Designing a minibinder for a metal-dependent transcriptional regulator

Our target is a metal-dependent transcriptional regulator from Methanomicrobiales.

Target sequence: MEEFDGSELPARRAEFLGIIAGMGGEGTTGAIAREAGVTPSTATKTLSVLADGGYIEQIPYRGVRLTPMGERYARFLVRRHRVLSLALSRFGLSPEEACREAKNLESHVSRELVDRICASLGHPMQSVCGPIEHDCLCCPLRS

Starting binder sequence: PDEFEKELKKRYEEYKKFFNEALEDGKLSKKEQKAVYRMMSLAESQYYKIVREHRKKKKKKKN

Predicted structure:
Amino acid sequence: MEEFDGSELPARRAEFLGIIAGMGGEGTTGAIAREAGVTPSTATKTLSVLADGGYIEQIPYRGVRLTPMGERYARFLVRRHRVLSLALSRFGLSPEEACREAKNLESHVSRELVDRICASLGHPMQSVCGPIEHDCLCCPLRS
Amino acid sequence: PDEFEKELKKRYEEYKKFFNEALEDGKLSKKEQKAVYRMMSLAESQYYKIVREHRKKKKKKKN
Repeated sequence: MEEFDGSELPARRAEFLGIIAGMGGEGTTGAIAREAGVTPSTATKTLSVLADGGYIEQIPYRGVRLTPMGERYARFLVRRHRVLSLALSRFGLSPEEACREAKNLESHVSRELVDRICASLGHPMQSVCGPIEHDCLCCPLRS
Repeated sequence: PDEFEKELKKRYEEYKKFFNEALEDGKLSKKEQKAVYRMMSLAESQYYKIVREHRKKKKKKKN
């Protein structure tokens, strides 16, 4: 099972993986560009880099699809955001404030620190911005 | 201090202890330390704000 530290991709490229995951794991370049708020040309370049990295694969006549590695990275990114947002919200930040502050700092937070924060919170199942998905590396109840 | 303040203080002290221990391990990058200090700063600011407002409410209910 691959371990991600969270520094493997810059935030912009990581955002594309999250968008594709939100589309059910595959999408057309045009749909992804619209969701990301970028031109089709920019989306094509970004998707090419992600494909070269093994995070997505091109599907003839259908667009792109997350690889298993891409899916795992996208899940990590969502989990990191939600763990940090919950930690921040515990001190009275609104959900919107907690999410905003989490986005500002999360790219600098390693998997190791995310796992330690998650454990200190008691392996929560919910954050202010959605459910927290645990994987077998972060939850001692799943070996 | 009442039960609300005691529980809030306990939560804040546990959070502070956790992050101080992470910083003391010496394993965090400079960027990661900065993120930790930011989180600690936010928690501190909110803790004192909440305590201050809670105490104001208690004074308004005093006979």

All the structures and binding outcomes here are computational estimates, and none has been measured.

We begin with Y15H, in the binder's first helix, and it is expected to enhance affinity. Tyr15 lies against the target's Ala87 and Phe91, while the smaller histidine keeps only Phe91. Nearby, the binder's Phe19 shifts from Ile117 to Phe91, its Tyr12 leaves Phe91, and its Arg11 loses a hydrogen bond to the backbone of Arg90. The smaller ring may let the helix settle more comfortably, though these contacts do not really explain the gain. This design becomes the template, the one we build on.

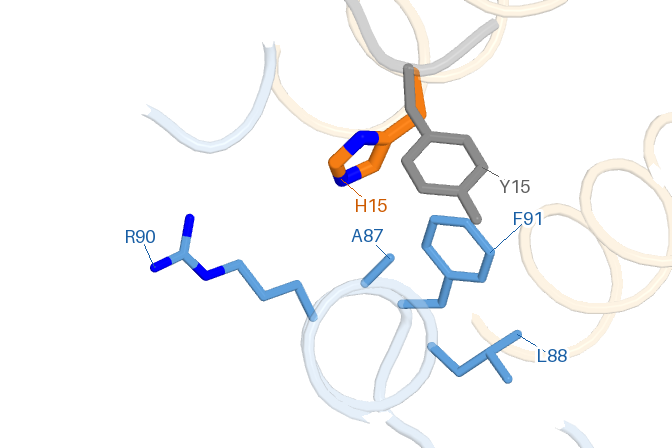
Y15H beside the target's Ala87, Arg90 and Phe91, with the old side chain gray, the new one orange and target residues blue. Dashes in these pictures mark polar contacts in a single prediction; the discussion ignores those that don't recur across predictions.

Next comes A35I, in the second helix, which is predicted to be strongly deleterious. Ala35 only grazes the target's Leu105, His108 and Val109, and with isoleucine there is no reliable model of the complex. Light contact can look like room to grow, but this space probably fits little more than a methyl group.

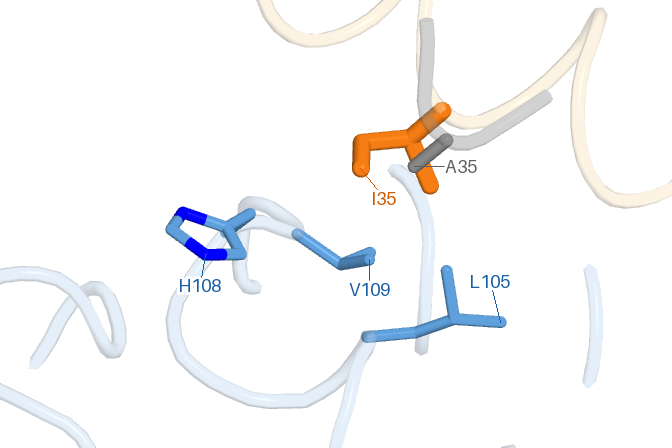
A35I with the target's Leu105, His108 and Val109.

The following round pairs F18E with Q46Y, and affinity is expected to fall sharply. The binder's Phe18 rests on the target's Arg116, Ile117 and Ser120, and its Gln46 on Phe91, Gly92 and Leu93. The variant has no convincing placement. Putting a charge on a partly greasy surface could be responsible, as could crowding from tyrosine. We keep neither swap.

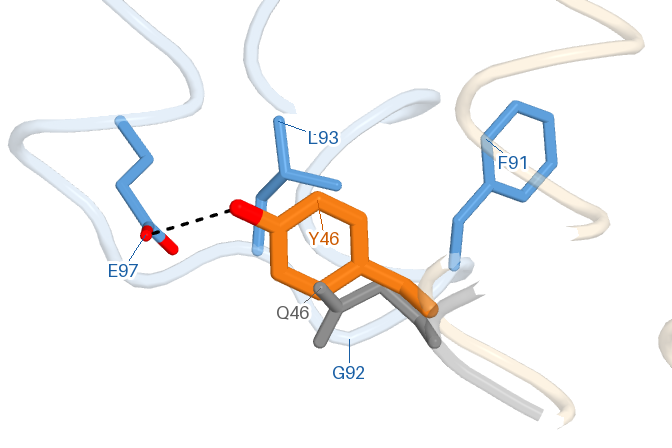
Q46Y near the target's Phe91, Gly92, Leu93 and Glu97.

Now take F18L with L42S. This pair is also predicted to be strongly deleterious, leaving the binding mode uncertain. Leucine keeps position 18 hydrophobic but gives up the broad ring over the target's Arg116, Ile117 and Ser120. Serine removes most of the side chain that Leu42 lays against the target's Glu101. Either loss could matter, and the template stands.

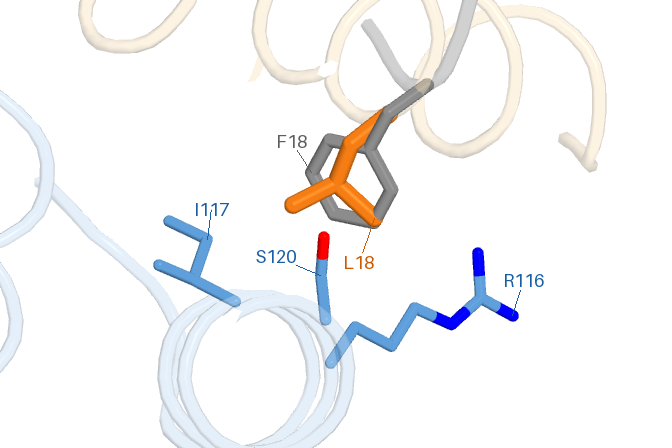
F18L against the target's Arg116, Ile117 and Ser120.

Reversing a charge with E32R is expected to reduce affinity. The binder's Glu32 touches the target's Val109 and hydrogen-bonds to both the side chain and backbone of Ser110. Arginine still touches Ser110, but instead bonds to the backbone of His108 and Val109 and makes a salt bridge with Asp5. Elsewhere, the binder's Ala35 gains His108, and its Phe18 trades Ser120 for Leu113. The new bonds apparently cannot replace an acceptor well matched to Ser110, so glutamate stays.

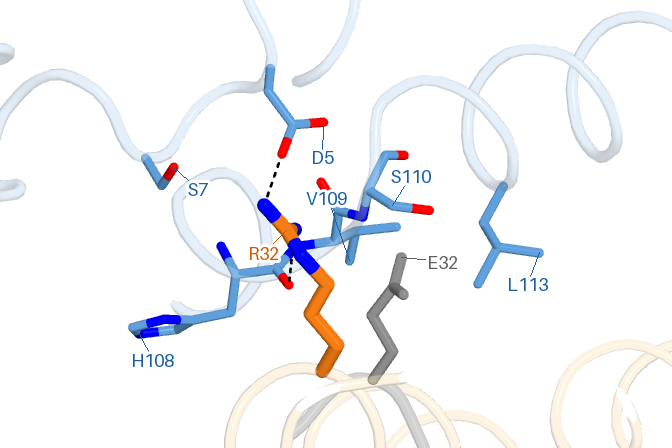
E32R among the target's Asp5, His108, Val109 and Ser110.

With V36S, we expect a large reduction in affinity. The binder's Val36 just brushes the target's Leu113, yet the serine variant cannot be docked with confidence. So slight a contact hardly explains this. Perhaps valine helps hold the binder's helices together or shields the interface from water.

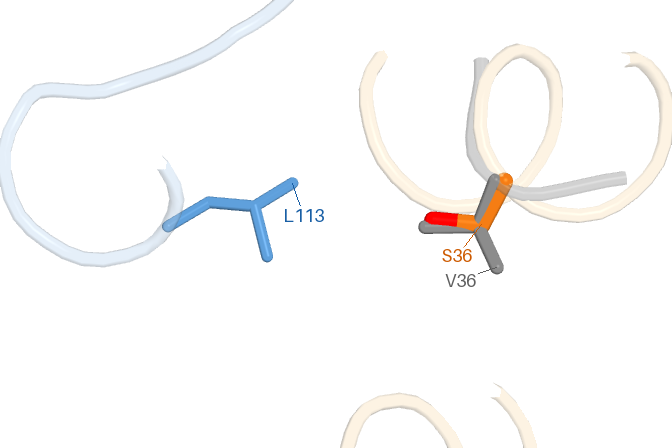
V36S near the target's Leu113, with the variant laid onto the earlier design's pose.

The next round combines F18Y, E32N and R38L, and is predicted to be highly deleterious. Tyrosine adds a hydroxyl to the ring facing the target's Ile117. Asparagine shortens and neutralizes the partner of Ser110. Leucine cannot make the salt bridge to the target's Glu101 that Arg38 forms while leaning on Leu105. No dependable complex emerges, and we cannot divide the blame.

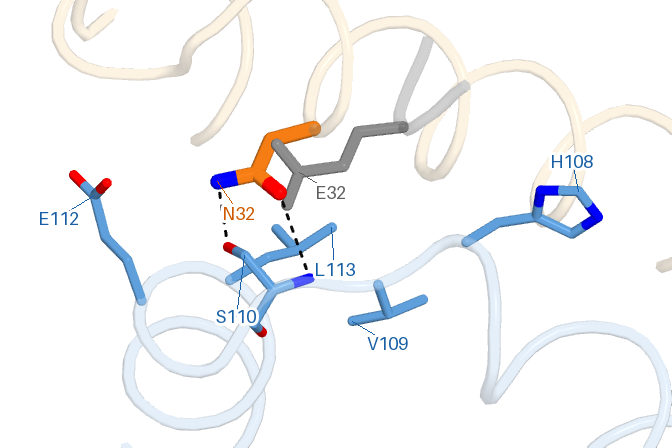
E32N beside the target's His108, Val109, Ser110 and Leu113.

What about L42N alone? It is expected to reduce affinity greatly, with no clear binding geometry. The binder's Leu42 contacts the target's Glu101, which might suggest a polar replacement. But Leu88, Phe91 and Leu93 are also nearby, so the site probably suits a nonpolar side chain better than an amide of similar size. Leucine remains.

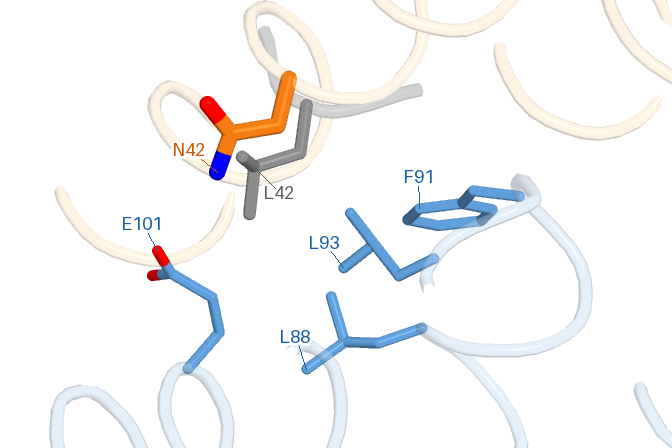
L42N near the target's Leu88, Phe91, Leu93 and Glu101, with the variant laid onto the earlier design's pose.

We turn to S41E with Q46M, both in the second helix, and together they are predicted to be beneficial. Position 41 makes no lasting target contact with either residue. Met46 meets the same target residues as glutamine: Phe91, Gly92 and Leu93. A flexible, nonpolar chain plausibly suits that patch better, but glutamate could also help by stabilizing the helix, and we cannot separate the two. Both enter the template.

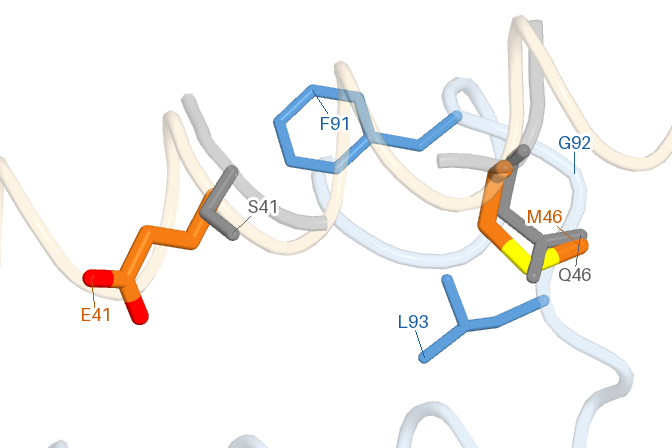
Q46M and S41E, with the target's Phe91, Gly92 and Leu93.

One turn farther along, I50P is predicted to be strongly deleterious. The binder's Ile50 skims the target's Phe91 and Gly92, and proline loses even that. The likelier cost is in the backbone: proline lacks the amide hydrogen a helix needs, and may distort the stretch carrying Met46. We keep isoleucine.

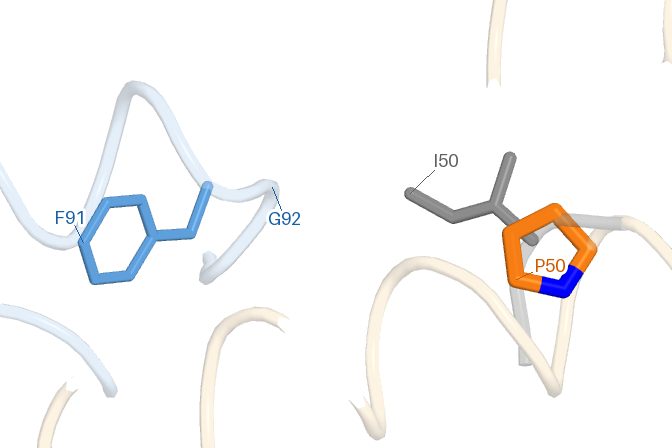
I50P near the target's Phe91 and Gly92.

For F19M, K27E and E32I together, the expectation is a steep drop in affinity. Methionine replaces the binder's aromatic contact with the target's Phe91. Position 27, in the binder's loop, turns negative close to the target's Glu112. Isoleucine at 32 cannot accept the hydrogen bonds from Ser110. Any of these might explain why the complex is no longer well defined, and none is retained.

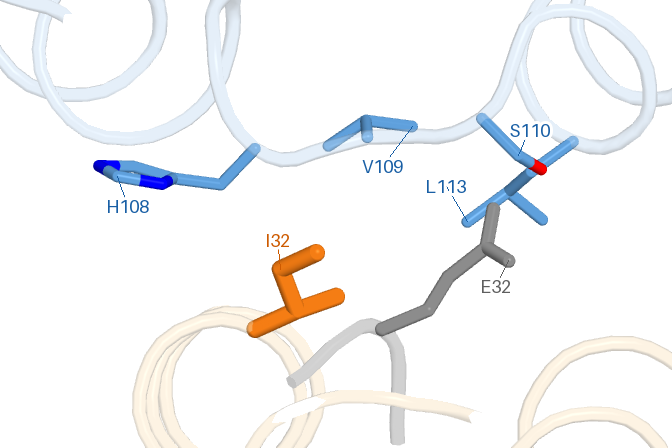
E32I with the target's His108, Val109, Ser110 and Leu113.

Now consider F19Y, A22L and D25E, all in the first helix. They are expected to enhance affinity. Tyr19 keeps the target's Phe91 and also reaches Ile117. Where Ala22 only grazed Leu113 and Arg116, leucine sits against Arg116, and Glu25 preserves the salt bridge aspartate made to that arginine. On the other helix, the binder's Met39 leaves Leu105 and gains Leu84 and Leu88, while Glu32 loses some packing against Ser110 but keeps its hydrogen bonds. Fuller hydrophobic coverage is a reasonable explanation, though no single swap can claim it. All three join the template.

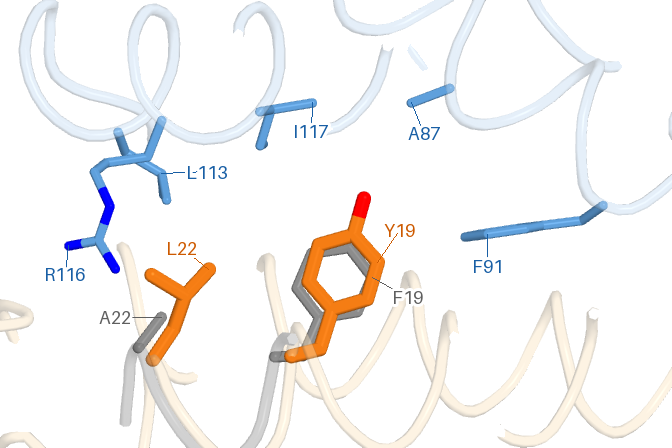
F19Y and A22L with the target's Phe91, Leu113, Arg116 and Ile117.

K56A, near the binder's C-terminus, is predicted to be neutral. Neither lysine nor alanine engages the target. The binder's Met39 regains Leu105, with no evident benefit, and the template is unchanged.

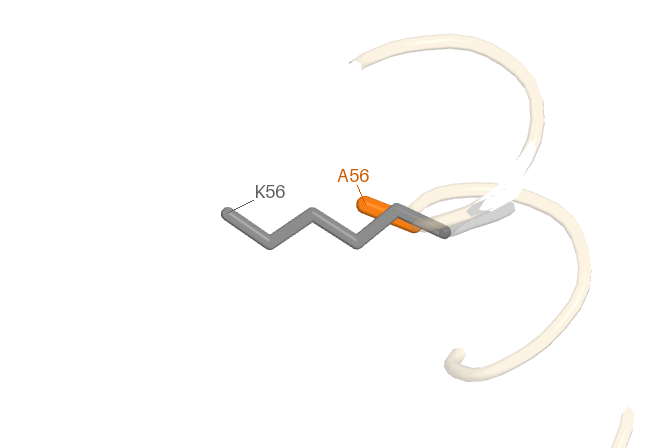
K56A, with no target residue close enough to be drawn.

The swap K10R is likewise expected to leave affinity about where it is. It preserves the charge at a first-helix position where neither side chain has a stable target contact. We stay with lysine.

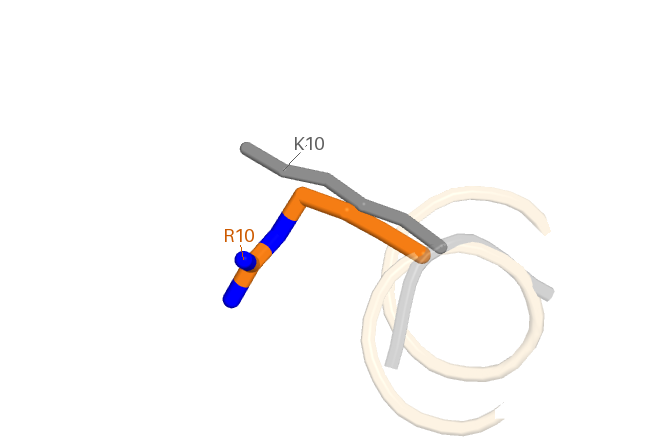
K10R, with no target residue near enough to show.

Then we have K31S, A35W and M39V, a combination predicted to be severely deleterious. Serine shortens the side chain that lies on the target's His108. Tryptophan brings great bulk to a spot where isoleucine was already poorly tolerated. Valine has less reach than Met39, which spans the target's Leu84, Leu88 and Phe91. No trustworthy complex is found. Crowding at 35 is a natural suspect, but the other swaps may contribute, and all are dropped.

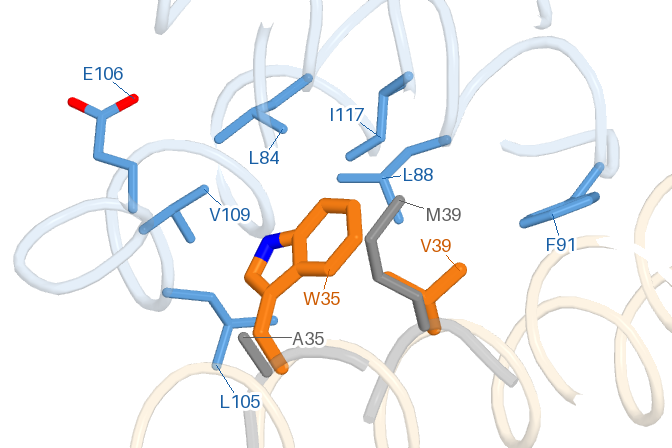
M39V and A35W among the target's Leu84, Leu88, Phe91, Leu105 and Val109.

With L42W, affinity is expected to fall a long way. Tryptophan offers more hydrophobic surface than the leucine resting on the target's Glu101, but the variant finds no convincing fit. Taken with asparagine, and less directly with serine, this suggests that the site selects for both size and nonpolar character. The template keeps Leu42.

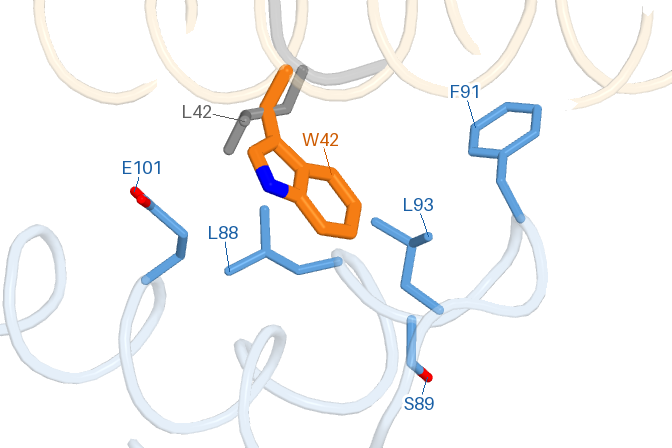
L42W near the target's Leu88, Phe91, Leu93 and Glu101.

The best design overall therefore carries Y15H, F19Y, A22L, D25E, S41E and Q46M. Its interface is modelled with confidence, and it is predicted to bind far better than the starting design.

Final binder sequence: PDEFEKELKKRYEEHKKFYNELLEEGKLSKKEQKAVYRMMELAESMYYKIVREHRKKKKKKKN

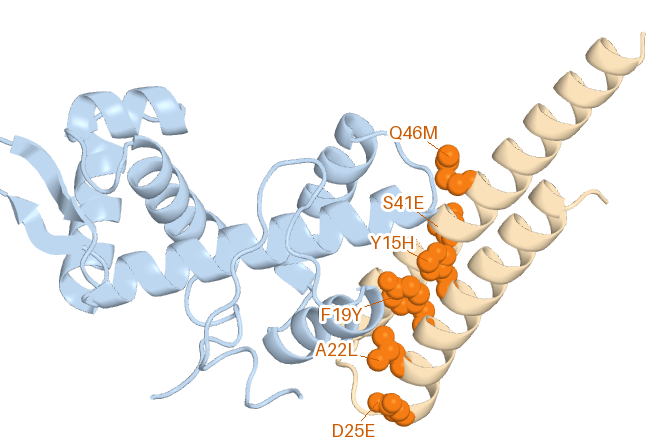
The whole final complex, with the target pale blue, the binder pale orange and the side chains that differ from the start as orange spheres.

So what does this target want? The predictions favor a hydrophobic center built around its Phe91, met by the binder's His15, Tyr19, Met39, Ala43 and Met46, with Met39 extending to Leu84 and Leu88. Along the target's Leu113 to Ser120, they favor rings at binder positions 18 and 19 and leucines at 22 and 28, although Phe18 and Tyr19 were only ever changed or introduced alongside other swaps. Around this center, the favored design places an acid at 25 for the target's Arg116, arginine at 38 for Glu101, lysine at 31 against His108, and glutamate at 32 to accept hydrogen bonds from Ser110.

The predictions also favor keeping alanine at 35, valine at 36 and leucine at 42, while the swaps at 10 and 56, away from the target, make little difference. What they count against is bulk at 35, a small polar residue at 36, a polar or oversized one at 42, a reversed charge at 32, and proline in the helix at 50.